Student: The target is the eukaryotic large ribosomal subunit protein eL38: MMHPQKFVQSRPFSPLARGTWSSRTSNKMPRKIEEIKDFLLTARRKDAKSVKIKKNKDNVKFKVRCSRYLYTLVITDKEKAEKLKQSLPPGLAVKELK

The starting antibody Fv is: VH: QVQLQESGAGLVKPSETLSLTCGVAGGSISGDLDSWIRQPPGKGLEWIGEIIGDIYQKYNPSLKSRVTISVDTSKSQFSLKLSSVTAADTAVYYCARNGEYTTDSDTLDYWGQGTLVTVSS VL: DIQMTQSPSILSASVGDRVTITCRASQSIGTYLAWYQQKPGKAPTLVIYDASKLQSGVPSRFSGTESGTEFTLTISSLQPDDFATYYCQQTKSSPLTFGQGTKLEIK

Predicted starting complex, target first:
Amino acid sequence: MMHPQKFVQSRPFSPLARGTWSSRTSNKMPRKIEEIKDFLLTARRKDAKSVKIKKNKDNVKFKVRCSRYLYTLVITDKEKAEKLKQSLPPGLAVKELK
Amino acid sequence: QVQLQESGAGLVKPSETLSLTCGVAGGSISGDLDSWIRQPPGKGLEWIGEIIGDIYQKYNPSLKSRVTISVDTSKSQFSLKLSSVTAADTAVYYCARNGEYTTDSDTLDYWGQGTLVTVSS
Amino acid sequence: DIQMTQSPSILSASVGDRVTITCRASQSIGTYLAWYQQKPGKAPTLVIYDASKLQSGVPSRFSGTESGTEFTLTISSLQPDDFATYYCQQTKSSPLTFGQGTKLEIK
């Protein structure tokens, strides 16, 4: 069952508890991150497994897979997106789509 | 091991710009969260703002019209400028870093020694 | 802005005492709370991060707990090195506000 208010959740143990999502489910639900800081902190988590990067016409999407959730950052400034890619943790697997 | 050190003039005239630089030894500027914190003599800590490389910065709204934080990646330095200073800006200024790759918090685990900046009457 | 209120402002205690310092957030911050120790003339040092996790190198007599919007730093058996000022800081949203501090003094 979809939980519209729960998409922006205040639950424990991650930078995305600054938003609103549940930490009780062990599924791969998408979560939107609004700020570059929060994405980098999420990518530094011990349970972060990989990042996928997709360049679209008007933006670049970064998705970090953690054990519980898939976290997404959308950047419209392509120069910042390239610099963010270079700032990712060195041990994190990165795949560029397309 | 990462070490931070503040530098800059310790005395600034009212209405002028306070300018400090934090040198980062034993680490790089990219990817880590760097911050400026201040503490007026005998008082508590105040968060000024933070920066990650040249891709992200955020400032305390109480200071945002007067503050700029910037980075010089070629020198492994980040800087603070605070314009239009008054006696209320007299404080010990600290630079600090969240440098742990294994933490997902923005807590500050490396601090410089602090530098007193006095705004003369 | 999220306000952080510490209590007490000053705490007098003796070596060997169990002491607690409390910090209350004006709104929910999850576990995004840090504790710092500061000795006179020195920079703060990180003691607890994520409300309850002990920073590397910090003695195990320090612990942190949270309940709702109230956070507690506990020192189980106070040592001479522990007399200092302690600050909490919320790290949930900017500005990343500090509590006003608790000065822990020798009785």

Tutor: Every structure and outcome here comes from computational prediction, and none is measured.

Student: Numbering sequentially along the antibody's heavy chain (HC) and light chain (LC), what do HC S30R and D54P do?

Tutor: HC S30 has no stable contact, while HC D54 forms a salt bridge with target K83. The variant comes out ahead in the prediction and becomes the parent sequence. HC R30 hydrogen-bonds to the backbone of target Q86 and L88 and rests on P90, and HC P54 lies against target Q86 and S87. The binder shifts, giving HC G31 and I55 backbone hydrogen bonds to target S87. These gains may outweigh the lost salt bridges to target K83 and E35.

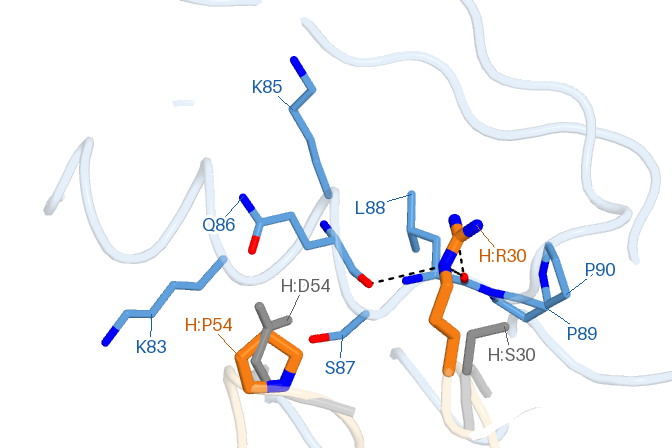
HC S30R and D54P near target K83 and Q86 to P90, with the old binder overlaid on the new pose, old side chains gray, new ones orange and target residues blue. Throughout, dashed lines are the polar contacts of just the one model drawn; some don't hold up in repeat predictions, and the text doesn't count them.

Student: What about HC P54T with LC T91S?

Tutor: HC P54 sits against target Q86 and S87, and LC T91 has no regular partner. This pair is predicted to weaken binding. HC T54 makes a backbone hydrogen bond to target S87, but HC G31 loses its own, and LC S91 stays unengaged. Proline's rigidity may help position the loops.

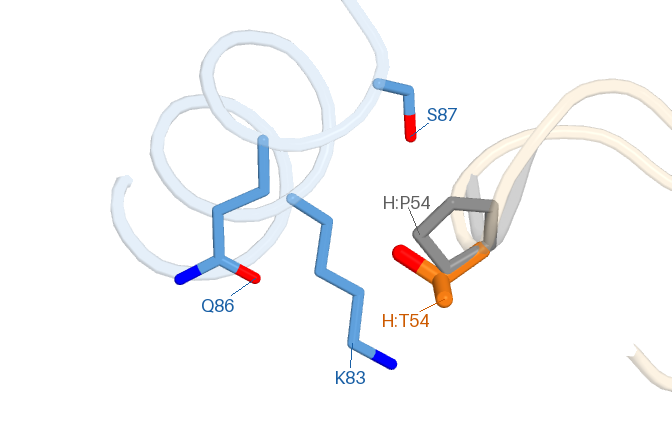
HC P54T beside target K83, Q86 and S87.

Student: And HC P54H with T103V?

Tutor: The same proline is replaced, along with HC T103, which has no lasting contact. The variant falls behind in the prediction. HC H54 only grazes target K83 and S87, HC V103 adds no contact, and both backbone bonds to target S87 disappear. Again, proline seems to support the local geometry.

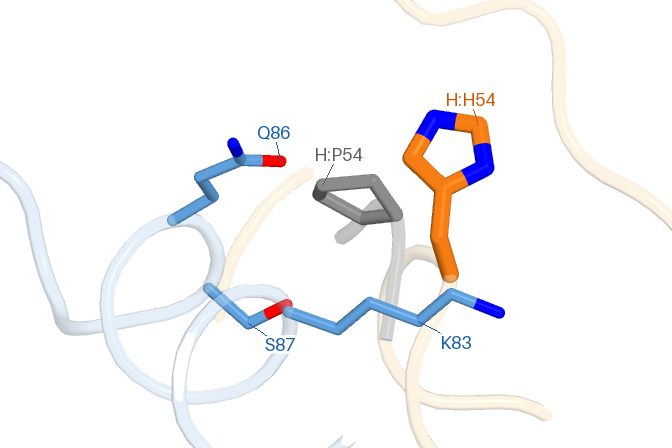
HC P54H with target K83, Q86 and S87.

Student: What happens with HC D104G and D106A?

Tutor: HC D104 brushes target P12, and HC D106 forms a salt bridge with target K37. The swaps are predicted to be tolerated, with no real gain, so the parent sequence stays. Both new residues make only faint contact, while HC L33 gains packing on target L41, perhaps offsetting the lost bridge.

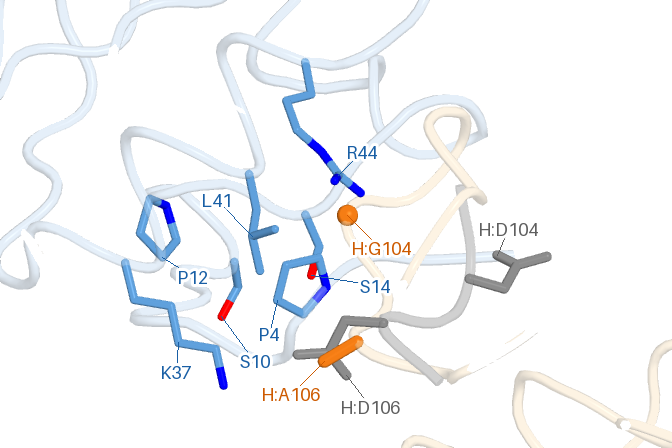
HC D104G and D106A with target P12, K37, L41 and R44.

Student: How do HC D32E and L33N fare?

Tutor: HC D32 pairs with the charge of target R44, and HC L33 lies along target K37. Binding is predicted to weaken. HC E32 keeps the salt bridge, but HC N33 only skims target K37, L41 and R44. Lost hydrophobic packing on lysine's carbon chain is a plausible cause, though neither swap is tested alone.

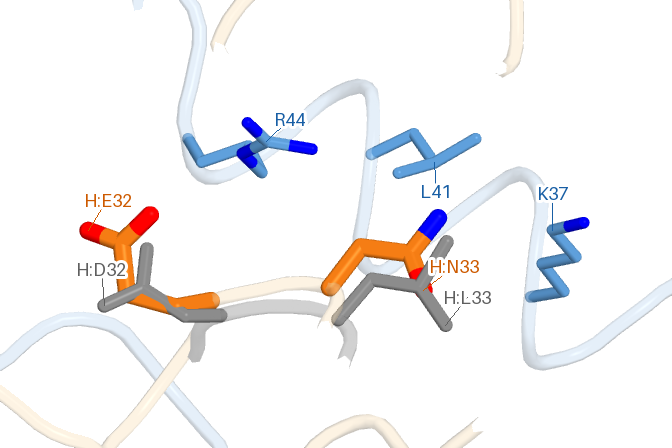
HC D32E and L33N near target K37, L41 and R44.

Student: What about HC I52H with LC Y32E?

Tutor: HC I52 nestles against target K37 and L40, while LC Y32 just reaches target R18. The variant comes out far behind in the prediction, with no reliable placement on the target. Polar histidine may suit that hydrophobic spot poorly, but there are no trustworthy contacts to check.

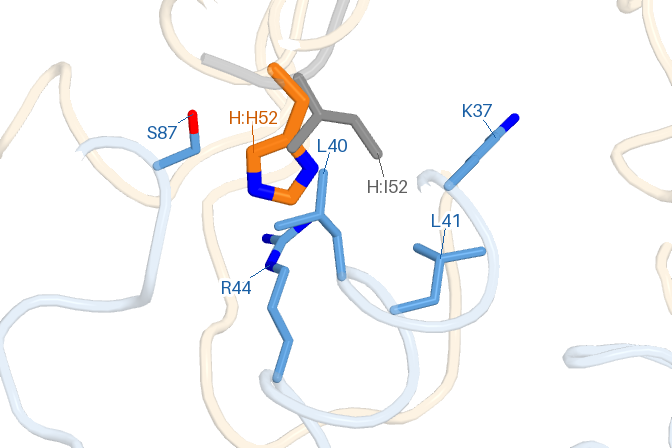
HC I52H near target K37, L40 and L41.

Student: And HC G53I with N98D?

Tutor: HC G53 lightly touches target S87, and HC N98 hydrogen-bonds to target R44, including through backbone. These swaps are predicted to be very damaging, and the binding arrangement becomes uncertain. Aspartate might seem a natural partner for arginine, but it gives up asparagine's side-chain hydrogen-bond donor, and isoleucine may crowd the glycine's turn. Either could be responsible.

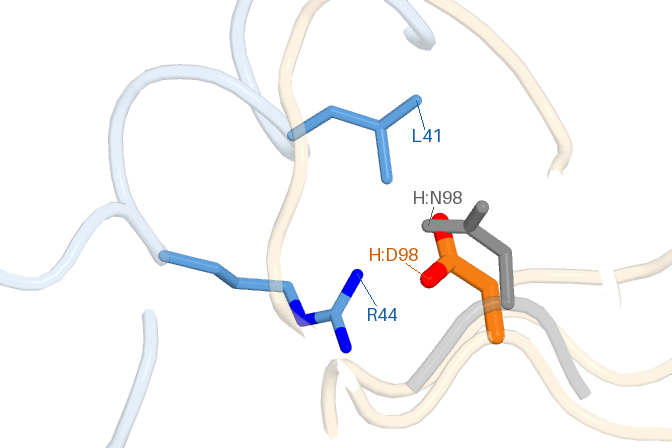
HC N98D beside target L41 and R44.

Student: What do HC Y56K and N98R do?

Tutor: HC Y56 leans on target K37, and HC N98 bonds to target R44. The pair is predicted to weaken binding greatly. No dependable pose emerges, possibly because both swaps bring positive charge toward positive target residues.

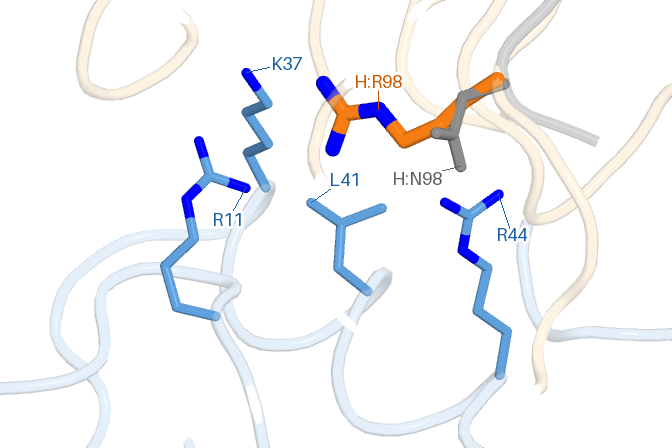
HC N98R overlaid on the parent's pose, with target R11, K37, L41 and R44.

Student: How about HC L33E with T103V?

Tutor: HC L33 packs against target K37, whereas HC T103 has no consistent partner. The prediction puts this variant far behind and cannot place it with confidence. As with asparagine, a polar replacement may forfeit leucine's packing, even with a complementary charge. However, HC T103V also appears in an earlier losing variant and could contribute.

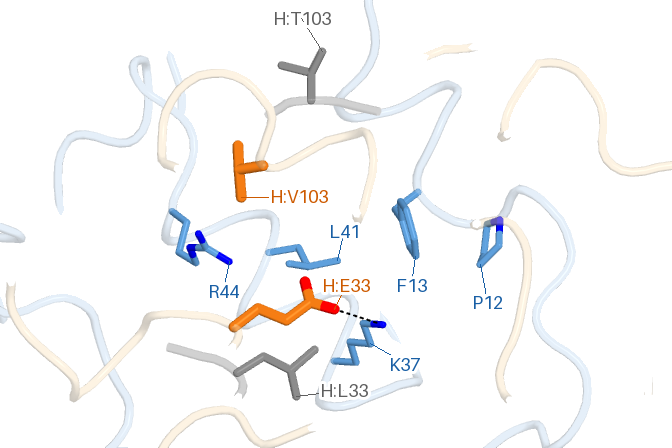
HC L33E and T103V with target P12, F13, K37, L41 and R44.

Student: What happens with HC I55V and E100V?

Tutor: HC I55 contacts target I36, K80, K83, L84 and S87, and HC E100 has no settled contact. This variant is predicted to strengthen binding greatly and becomes the parent sequence. In a shifted pose, HC V55 keeps the backbone bond to target S87 and all that packing except K80, while HC V100 grazes target R44. The contacts do not explain so large a gain. A better fit or the removal of an unpaired charge might.

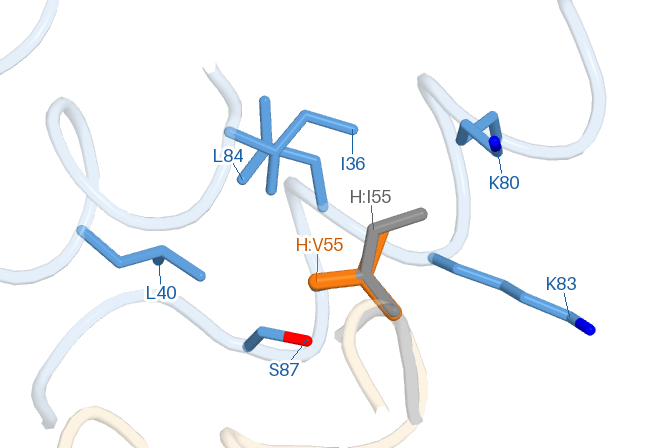
HC I55V among target I36, K80, K83, L84 and S87.

Student: And HC I52T with Y101N?

Tutor: HC I52 rests on target K37 and L40, and HC Y101 now lies against target R44. The variant lands far behind in the prediction. HC T52 retains only target L40, and HC N101 hardly reaches target R44. The smaller, polar side chains probably bury too little surface.

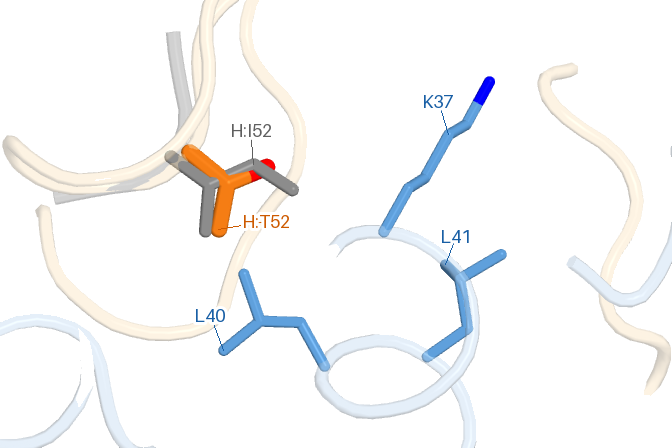
HC I52T beside target K37, L40 and L41.

Student: What about HC S28R and Y56K?

Tutor: HC S28 sits on target P90, and HC Y56 on target K37. The swaps are predicted to be highly damaging. The antibody adopts a different pose, with HC R28 brushing target E34 and HC K56 brushing target M29. Both variants containing HC Y56K fare badly, which suggests that lysine is unwelcome beside target K37, although neither isolates it.

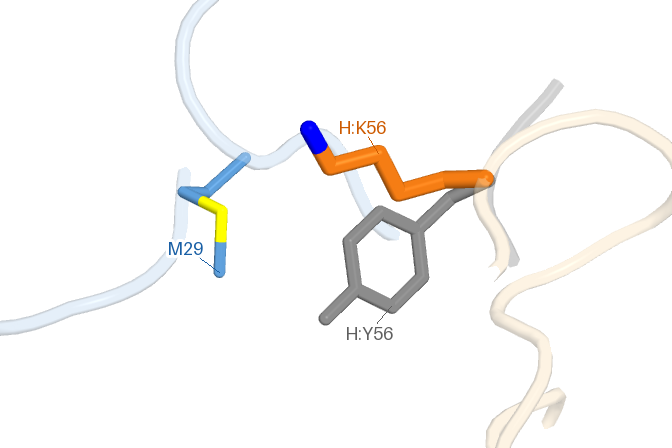
HC Y56K with target M29, the old binder overlaid on the new pose.

Student: How do HC R30F and G31M fare?

Tutor: In this parent sequence, HC R30 rests on target P90, and HC G31 bonds backbone to backbone with target S87. Binding is predicted to weaken sharply. HC F30 spreads over target S87 to P90, while HC M31 contacts target L40 and S87 to P89 and makes a backbone bond to R44. Yet the glycine's bond goes, as does packing by HC S28 and P54. The added bulk seems to displace a better arrangement.

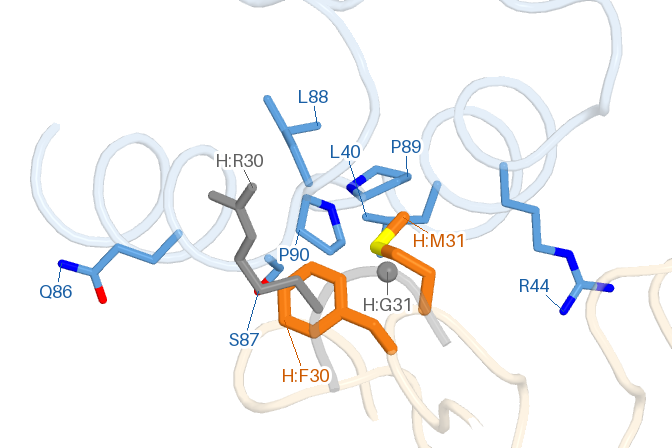
HC R30F and G31M with target L40, R44 and Q86 to P90.

Student: And HC R30L with LC T91F?

Tutor: HC R30 contacts target P90, and LC T91 remains unengaged. The variant comes out about level in the prediction and is not carried forward. HC L30 skims target Q86 to P90, and LC F91 finds no stable partner. HC N98 and Y101 let go of target R44, but HC D106 gains a salt bridge to target K46, which may compensate.

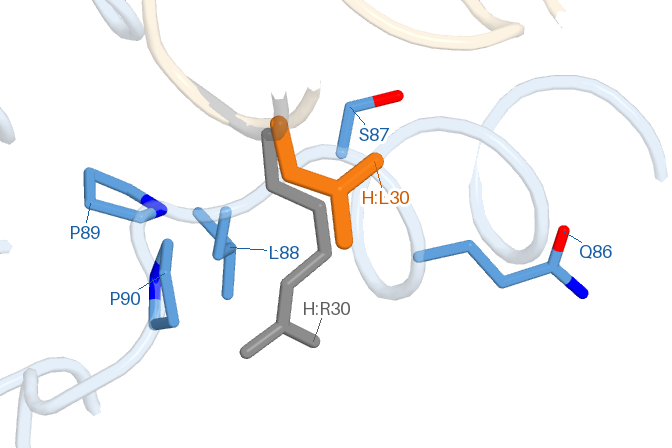
HC R30L beside target Q86 to P90.

Student: What do HC Y101H and LC K92Y do?

Tutor: HC Y101 lies on target R44, while LC K92 has no persistent contact. The pair is predicted to be tolerated without benefit, leaving the parent sequence unchanged. HC H101 disengages, and LC Y92 lightly touches target S10 and R11. The packing by HC Y101 thus looks dispensable, hinting that HC I52T drove the earlier loss alongside Y101N.

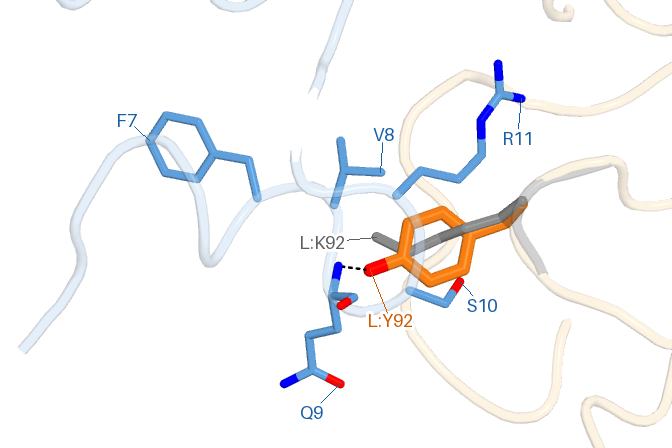
LC K92Y near target S10 and R11, the old binder overlaid on the new pose.

Student: How about HC R30W with LC Y32H?

Tutor: HC R30 meets target P90, and LC Y32 now has no steady partner. This variant trails far behind in the prediction. HC W30 settles on target Q86, LC H32 stays unengaged, and HC P54 loses target Q86 and S87. As in the phenylalanine variant, a large ring may push the proline off its site.

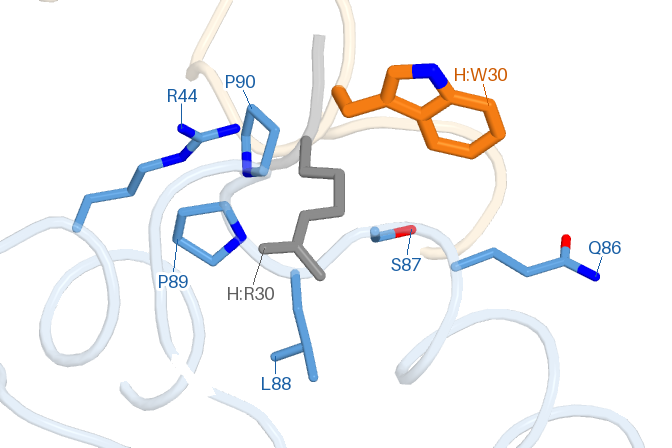
HC R30W with target R44 and Q86 to P90.

Student: What happens with HC G31Q and L33W?

Tutor: HC G31 has its backbone bond to target S87, and HC L33 lies against target K37. The swaps are predicted to be severely damaging. HC Q31 meets target P89 and P90, and HC W33 covers target K37 and L41. However, the glycine's bond disappears, and HC N98 and Y101 lose target R44. Larger side chains probably pry these contacts apart.

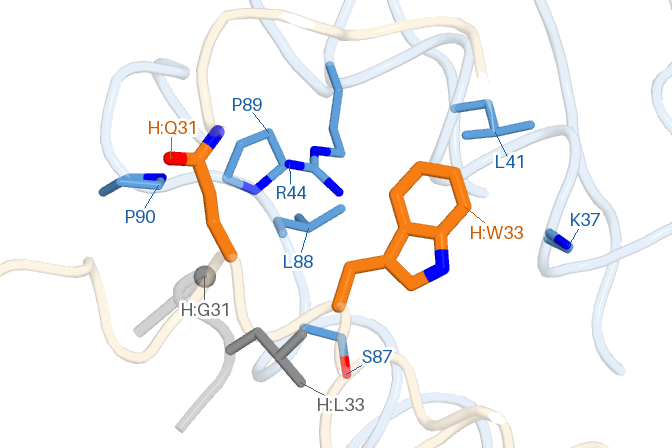
HC G31Q and L33W with target K37, L41, R44 and S87 to P90.

Student: Which design is best overall?

Tutor: The one carrying HC S30R, D54P, I55V and E100V, which comes out far ahead of the start in the prediction, with a confidently modelled interface: VH: QVQLQESGAGLVKPSETLSLTCGVAGGSIRGDLDSWIRQPPGKGLEWIGEIIGPVYQKYNPSLKSRVTISVDTSKSQFSLKLSSVTAADTAVYYCARNGVYTTDSDTLDYWGQGTLVTVSS VL: DIQMTQSPSILSASVGDRVTITCRASQSIGTYLAWYQQKPGKAPTLVIYDASKLQSGVPSRFSGTESGTEFTLTISSLQPDDFATYYCQQTKSSPLTFGQGTKLEIK

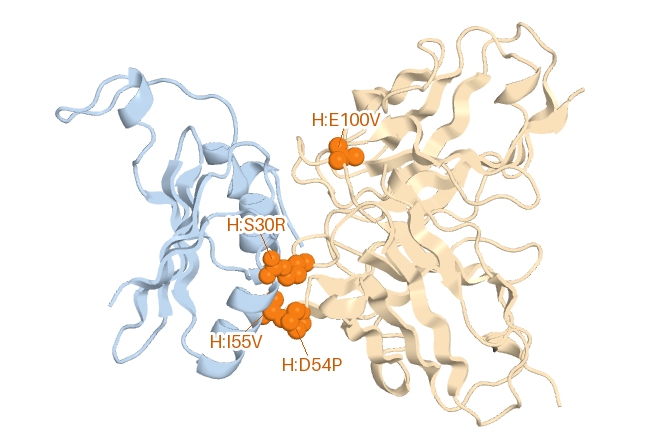
The final complex, with the target pale blue, the binder pale orange and side chains that differ from the start as orange spheres.

Student: So what does this target want from a binder?

Tutor: The predictions favor a heavy-chain interface spanning two patches. On the helix bearing target K37, L40 and R44, they favor hydrophobic packing from HC L33, I52 and Y56. Around that packing, acidic HC E50 and D106 pair with target K37, while acidic HC D32 and hydrogen-bonding N98 hold target R44. HC D106 and Y101 appear replaceable.

Along target K83 to P90, they favor compact residues and backbone hydrogen bonds to S87: glycine at HC 31, proline at HC 54 and valine at HC 55, whose benefit cannot be separated from that of valine at HC 100. HC S28 and R30 cover target P90, with leucine apparently tolerated at HC 30.

Since the swaps come in pairs, individual blame is an inference. Still, the predictions argue against polar replacements at HC 33 and 52, positive charge at HC 56 and 98, aromatic rings at HC 30 and bulk at HC 31, even where larger residues make new contacts.